# Designing a nanobody against the toxin RelE

The site on RelE, an addiction module toxin from Sphingomonadaceae, posed a mixed chemical problem. Its helices offered aromatic and aliphatic side chains beside charged ones, with polar loops and strands nearby. A binder had to cover the oily groups without stranding the charges.

Target sequence: MRQIEWMGSSKEDLMDMPEDVRGVFGHGLYLAQEGQRHTNAKPYGSNIELIERHDGDTYRCIYSVNIGDDIYVLHAFQKKSTSGIAVPKHVKATIDARFKAAKLLAAAKKAQSKQDI

Starting nanobody: QVKLQQSGGGLVQPGGSLRLSCAASESITGPYIMGWYRQAPGNQRELVATITSSGRTSYADSVKGRFTISRDNAKNTVYLQMNNLEPGDTAVYYCNLFLFRGILDYKVYWGQGTQVTVSS

Folding the sequences together gives this model.
């Protein structure tokens, strides 16, 4: 089963979400560990986005399945009651930076695994 | 621990209907997701429908408009109403309980499976 790697503050950010939202995202990540995809999962570039609505707010969780052997949670965030909309620039920048960091971590893990054999 | 007992299923002609039931052995406290998965021979198990402890539902695209998941809290039971069945719905259907205790701190329970066969 693939492991979850939490980039930056993503774990704490997800833990701050309403209990029902945390459950849906936890389930989506569990499915990703099993090689499956939640019915509500959407593409986000080369990554995957989970979206859940709760009390008029929208919550999102961005993760990657294409970096090494693990699941990398890049960002979890809330978007208050707004009609439709692109991800804010600072959120996109966070996701992009953590995507780069995840690739470095995966490369380091691969190098270490080879050394341990 | 929690046991999931499934009932329903069987053989049905195309266009027919079936209702699956999944009863939990005890009341479920805390946040959870119950759902239905299916697995046809030679295929991976796929998620069909879910219902959260708050009552939110979700469906695979292949079953939207034909299948309905519902819950009876008094009976600790989840139902899958399957209408307009097609031969492609033939599979073993599994009930699932995903019980949360914290972030990635969860327990997963599976029902025993029930065969659904859609054939003329």
């Amino acid at each position: 089963m693939r492991q979850i790697e939490w980039m930056g503050s993503s774990k704490e950010d997800l833990m701050d979400m309403p209990e029902d939202v945390r459950g849906v995202f936890g389930h989506g990540l569990y499915l990703a560990q099993e090689g499956q995809r939640h019915t509500n999962a959407k593409p986000y570039g080369s990554n995957i986005e989970l979206i859940e609505r709760h009390d008029g707010d929208t919550y999102r969780c961005i993760y990657s399945v294409n970096i090494g052997d693990d699941i990398y949670v890049l960002h979890a965030f809330q978007k208050k009651s707004t009609s439709g909309i692109a991800v804010p620039k600072h959120v996109k920048a966070t996701i992009d930076a953590r995507f780069k960091a995840a690739k470095l971590l995966a490369a380091a893990k691969k190098a270490q695994s080879k050394q341990d054999i | 621990q929690v046991k999931l007992q499934q009932s329903g299923g069987g053989l049905v002609q195309p266009g027919g209907s079936l209702r699956l039931s999944c009863a939990a052995s005890e009341s479920i406290t805390g946040p959870y997701i119950m759902g239905w998965y299916r697995q046809a021979p030679g295929n991976q198990r796929e998620l069909v429908a879910t219902i959260t402890s708050s009552g939110r539902t979700s469906y695979a695209d292949s079953v939207k408009g034909r299948f309905t998941i519902s819950r009876d809290n008094a009976k600790n039971t989840v139902y899958l109403q399957m209408n307009n069945l097609e031969p492609g719905d033939t599979a073993v259907y599994y009930c699932n309980l995903f019980l949360f205790r914290g972030i990635l701190d969860y327990k997963v329970y599976w029902g025993q499976g029930t065969q659904v066969t859609v054939s003329s």

Residues were numbered sequentially along each chain, not by an antibody scheme, and every replacement was in the binder. All structures and binding outcomes came from computation, and none was measured.

## Trial 1: F100Y

Carrying F100Y, the binder was predicted to attach more firmly than the starting design. In CDR3, F100 had packed against target G23. Tyrosine kept that contact and added packing and a hydrogen bond with target R22, although binder I33 lost touch with target V24. The added hydroxyl probably suited this polar edge of the helix. This design became the current lead.

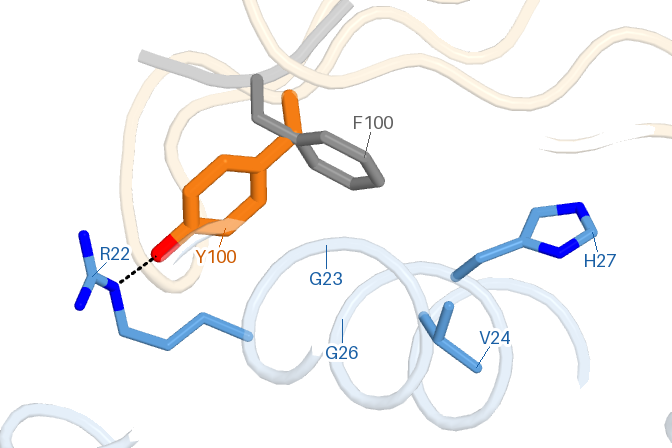
F100Y near target R22, G23 and H27, with the old side chain gray, the new one orange and target residues blue. In every panel, a dashed line is a polar contact in that particular model; a bond that most other predictions lack is treated as absent in the text.

## Trial 2: S58E

The modeled complex suggested that S58E loosened binding relative to the current lead. In CDR2, S58 had hydrogen-bonded to target loop residues T39 and N40, whereas glutamate only rested against N40. Binder L104 also lost target W6. The longer, charged side chain may have fitted this loop poorly, and serine stayed.

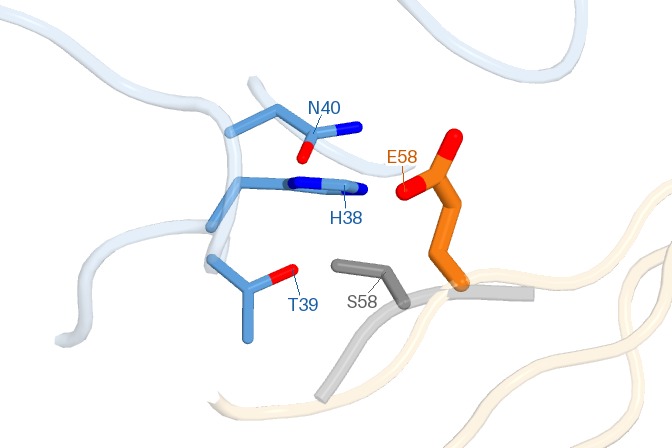
S58E beside target H38, T39 and N40.

## Trial 3: I33K/Y100D

The I33K/Y100D variant was computed to bind far more loosely and was discarded. I33 in CDR1 had packed on target H27, and Y100 on target R22 and G23. The variant could not be placed reliably on the target, so its contacts were unknown. Putting charges at two packing positions was a plausible cause, but their effects could not be separated.

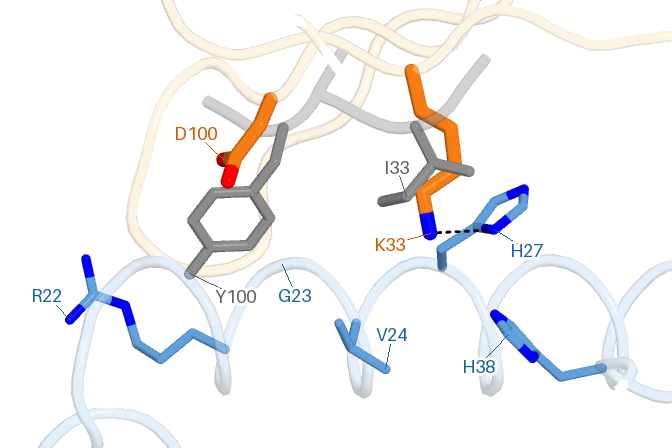
I33K/Y100D with target R22, G23, V24 and H27.

## Trial 4: I33A/Y100F

With I33A/Y100F, the binder was expected to hold less firmly. Alanine still touched target H27, and phenylalanine packed on target R22 and G23 but gave up the hydrogen bond to R22. Binder S58 lost its bond to target N40, and binder L104 its contact with target W6. Undoing the first trial probably contributed, leaving the cost of alanine uncertain. Neither replacement was kept.

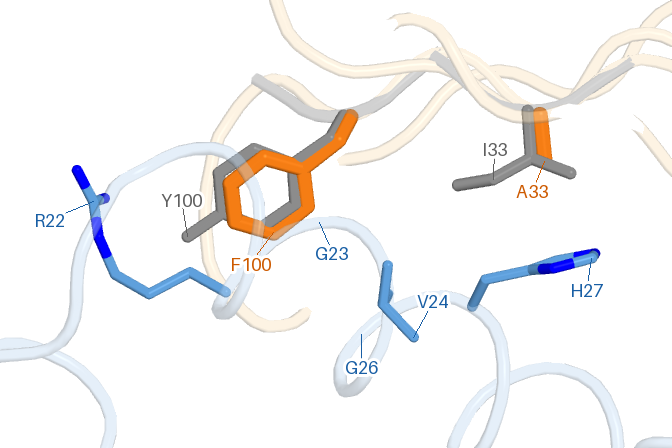
I33A/Y100F with target R22, G23 and H27.

## Trial 5: S53Y

Modeling suggested that S53Y left binding about unchanged. The CDR2 serine had only grazed target D20, while tyrosine packed against it and hydrogen-bonded to target E19. Binder I33, Y37 and S54 also gained contacts, but binder R56 lost packing on target E52 and binder Y100 lost its bond to target R22. Gains and losses apparently balanced, and the current lead stood.

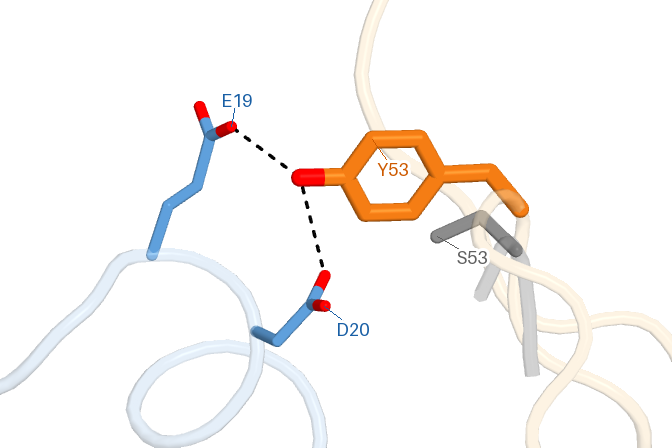
S53Y beside target E19 and D20.

## Trial 6: S58N/V108N

The S58N/V108N variant was predicted to be looser than the current lead and was set aside. N58 packed on target H38 instead of bonding to T39 and N40. In CDR3, N108 exchanged valine's packing on target Y30 for a hydrogen bond. Binder I33 regained target V24, while binder Y100 lost its bond to target R22. The new polar contact apparently did not repay the losses.

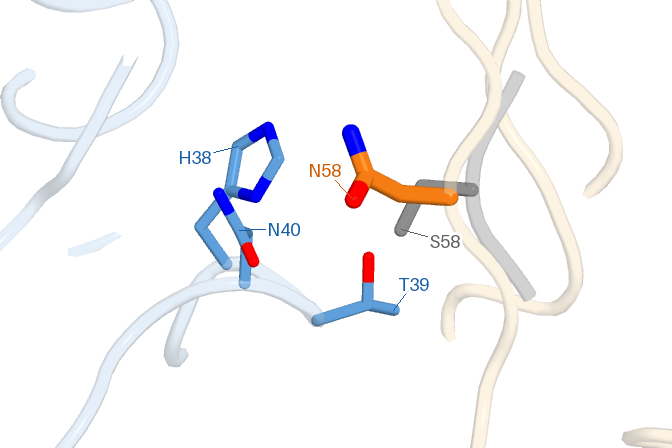
S58N beside target H38, T39 and N40.

## Trial 7: S58A/Y106W

Carrying S58A/Y106W, the binder was expected to attach about as firmly as before. Alanine gave up the hydrogen bonds to target T39 and N40. In CDR3, tryptophan lost tyrosine's bond to target Q33 but spread from Y30 onto target I4 and G26, while binder L104 lost target W6. Broader packing may have offset the missing bonds, or a small residue may have sufficed at binder position 58. The current lead was retained.

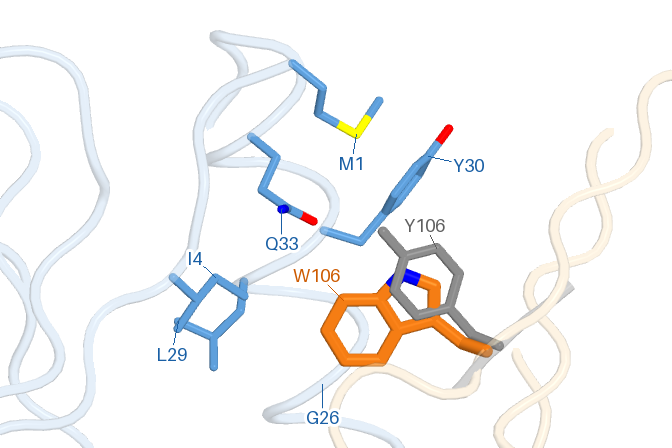
Y106W among target I4, G26, Y30 and Q33.

## Trial 8: T52L

The model indicated that T52L weakened binding. Leucine packed on target V24, which the CDR2 threonine had scarcely reached, but binder R56 lost its packing on target E52. The extra bulk may have shifted the loop, costing more than the hydrophobic contact returned. Threonine stayed.

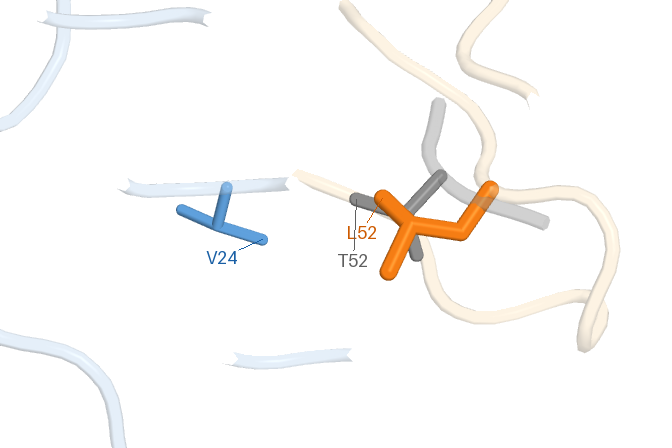
T52L beside target V24.

## Trial 9: R56L/Y59E

The R56L/Y59E variant was computed to be far looser and was dropped. In CDR2, R56 had packed against target E52 and formed a salt bridge with it, whereas leucine hardly reached it. E59 lost tyrosine's faint contact with target T39. The broken charge pair was the likeliest cause, although neither replacement was tested alone.

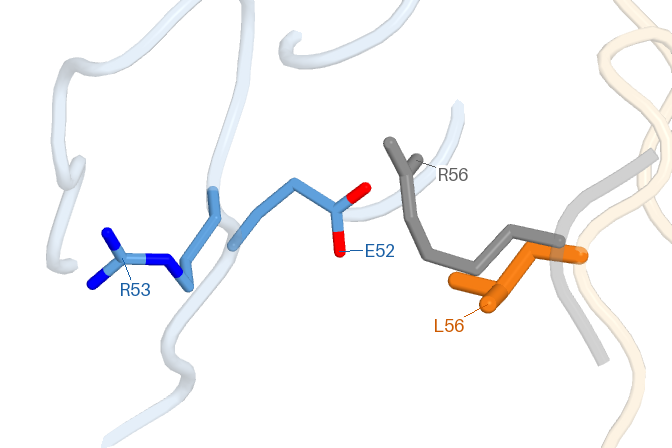
R56L beside target E52 and R53.

## Trial 10: P31V/G102S

With P31V/G102S, the binder was predicted to attach far more firmly. In CDR1, valine extended proline's packing from target E19 to D20 as well, and binder Y100 gained contact with E19. Neither glycine nor serine at CDR3 position 102 touched the target consistently. Both replacements changed backbone freedom and might have reseated the loops, so neither could take sole credit. The pair entered the current lead.

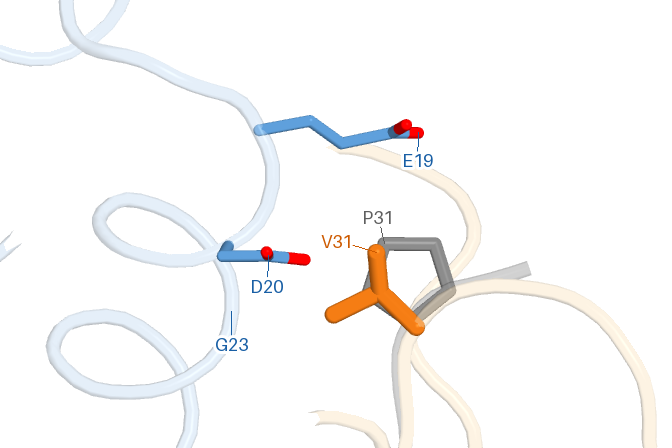
P31V beside target E19, D20 and G23.

## Trial 11: I103V/Y106F

The modeled complex suggested that I103V/Y106F greatly loosened binding. In CDR3, I103 had covered target W6, L14 and M15, and the shorter valine missed L14. Phenylalanine kept target Y30 but could not hydrogen-bond to target Q33. Binder V31, Y100 and L104 each lost a contact too. Trimming both side chains may have unsettled the loop, and both were restored.

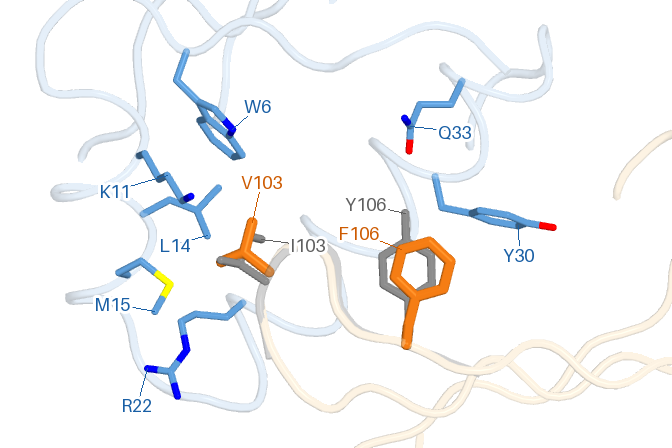
I103V/Y106F with target W6, L14, M15, Y30 and Q33.

## Trial 12: I33W/T50I

The I33W/T50I variant was expected to be far looser than the current lead. Tryptophan reached target G23 and V24 as well as H27, while CDR2 position 50 remained barely in contact with target H27 and H38. Binder V31, F98 and Y100 lost target D20, G26 and E19, respectively. Added bulk may have pushed these residues off the helix. The pair was rejected.

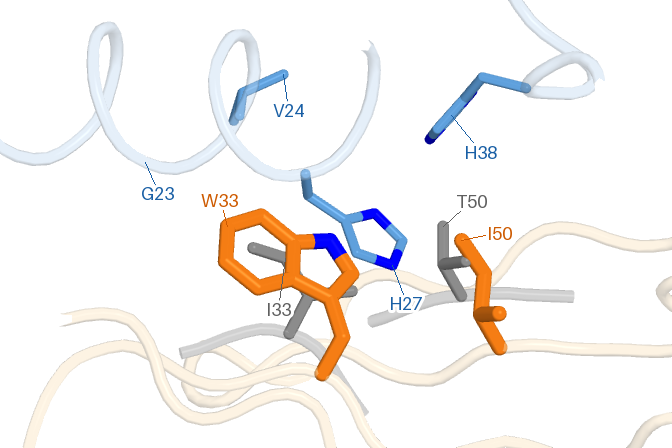
I33W/T50I with target G23, V24, H27 and H38.

## Trial 13: I33V/L104G

Carrying I33V/L104G, the binder was predicted to hold far less firmly. Valine preserved the contact with target H27, but glycine abandoned the CDR3 leucine's packing on target I4 and W6. Binder V31 lost target D20, and binder Y100 lost target E19 and its bond to R22. Removing the leucine seemed the larger disturbance, though it was not isolated. Neither replacement was carried forward.

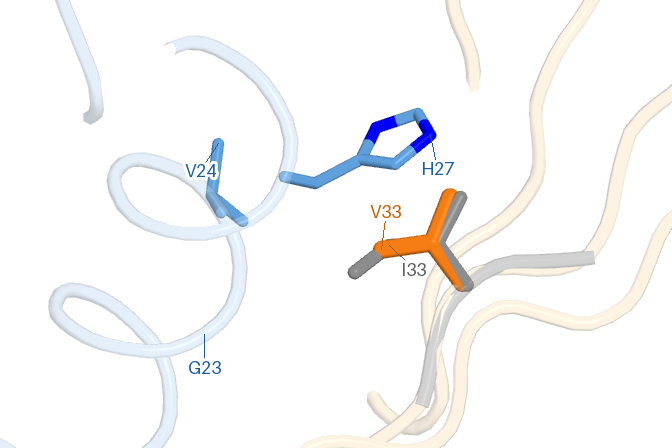
I33V beside target G23, V24 and H27.

## Trial 14: S54R/Y100H

Modeling suggested that S54R/Y100H tightened binding. In CDR2, S54 had only brushed target D20, whereas arginine packed against it and formed salt bridges with target D20 and D55. Histidine kept the packing on target R22 and G23 but lost E19 and the hydrogen bond to R22. The new charge pairs plausibly outweighed those losses, although the individual contributions were unknown. This variant became the current lead.

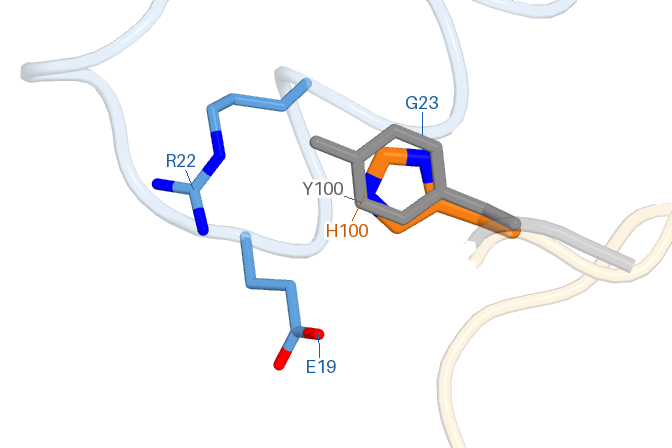
Y100H beside target E19, R22 and G23.

## Trial 15: Y59W/Y106F

The Y59W/Y106F variant was computed to bind more loosely and was not kept. Binder position 59 still barely met target T39, and binder position 106 still packed on target Y30. The only evident loss was the bond from binder S58 to target N40, so the contacts explained little.

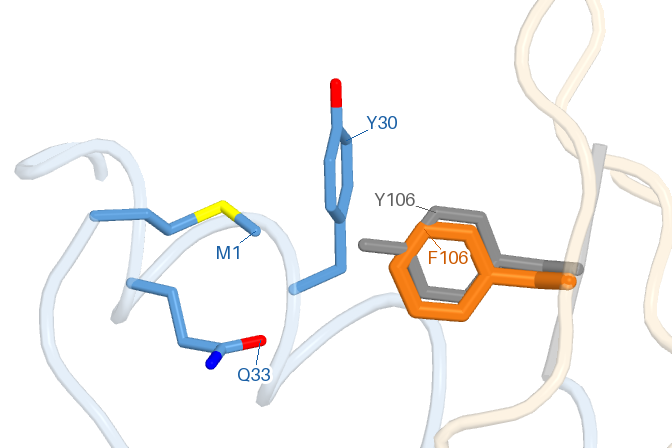
Y106F near target M1, Y30 and Q33.

## Trial 16: Y106F/V108S

With Y106F/V108S, the binder was expected to attach far less firmly. Phenylalanine stayed on target Y30, but serine gave up most of valine's contact with that ring. Binder framework residue Y37 gained a hydrogen bond to target H27. Reduced hydrophobic cover of Y30 may have contributed to the decline, as in trial 6. The current lead stood.

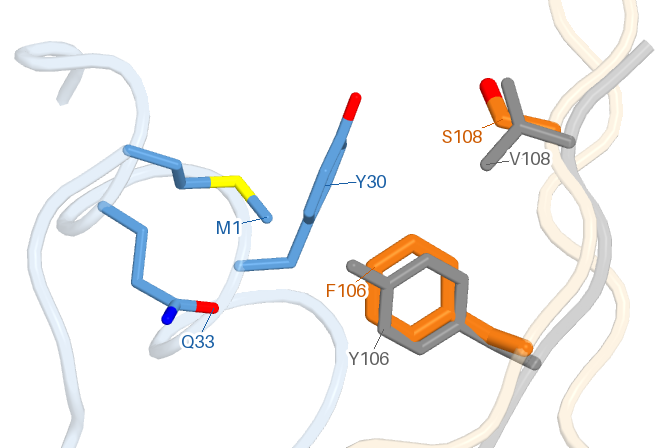
Y106F/V108S near target M1, Y30 and Q33.

## The final design

The best design came from trial 14 and carried P31V/S54R/Y100H/G102S. Its interface was modeled with confidence, and it was predicted to bind far more tightly than the start.

Final sequence: QVKLQQSGGGLVQPGGSLRLSCAASESITGVYIMGWYRQAPGNQRELVATITSRGRTSYADSVKGRFTISRDNAKNTVYLQMNNLEPGDTAVYYCNLFLHRSILDYKVYWGQGTQVTVSS

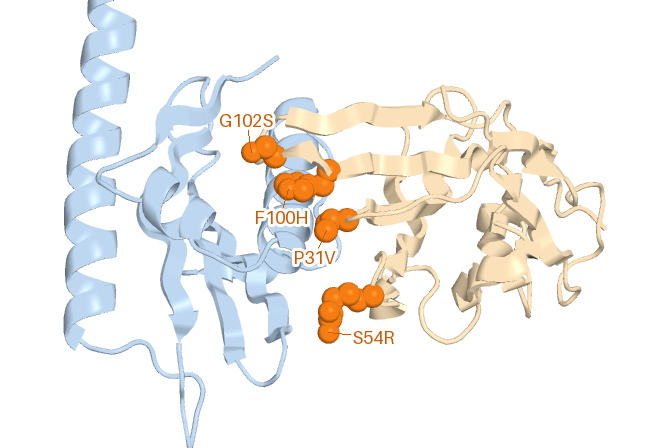
The final complex, with the target pale blue, the binder pale orange and side chains that differ from the start as orange spheres.

## What this target wants from a binder

The predictions favored a hydrophobic CDR3, with binder I103 and L104 covering target I4, W6, L14 and M15, and binder F98, Y106 and V108 surrounding target Y30. Binder I33 packed on target H27, while framework Y37 and L47 met target L31 and T39. At binder position 100, the favored designs placed a ring with a polar group against target R22 and G23.

On the acidic side, the predictions favored arginines at binder positions 54 and 56, paired with target D20, D55 and E52. Binder V31, introduced together with S102, lay against target E19 and D20. A small residue, such as the hydrogen-bonding serine, suited binder position 58.

The predictions disfavored leucine at binder position 52, longer side chains at 58, and variants that shortened 103 or 104, made 108 polar or removed R56. Every variant that replaced I33 or carried Y106F also fared worse, although these changes always came with a second replacement. Added contacts were no guarantee of improvement, particularly when existing ones were lost.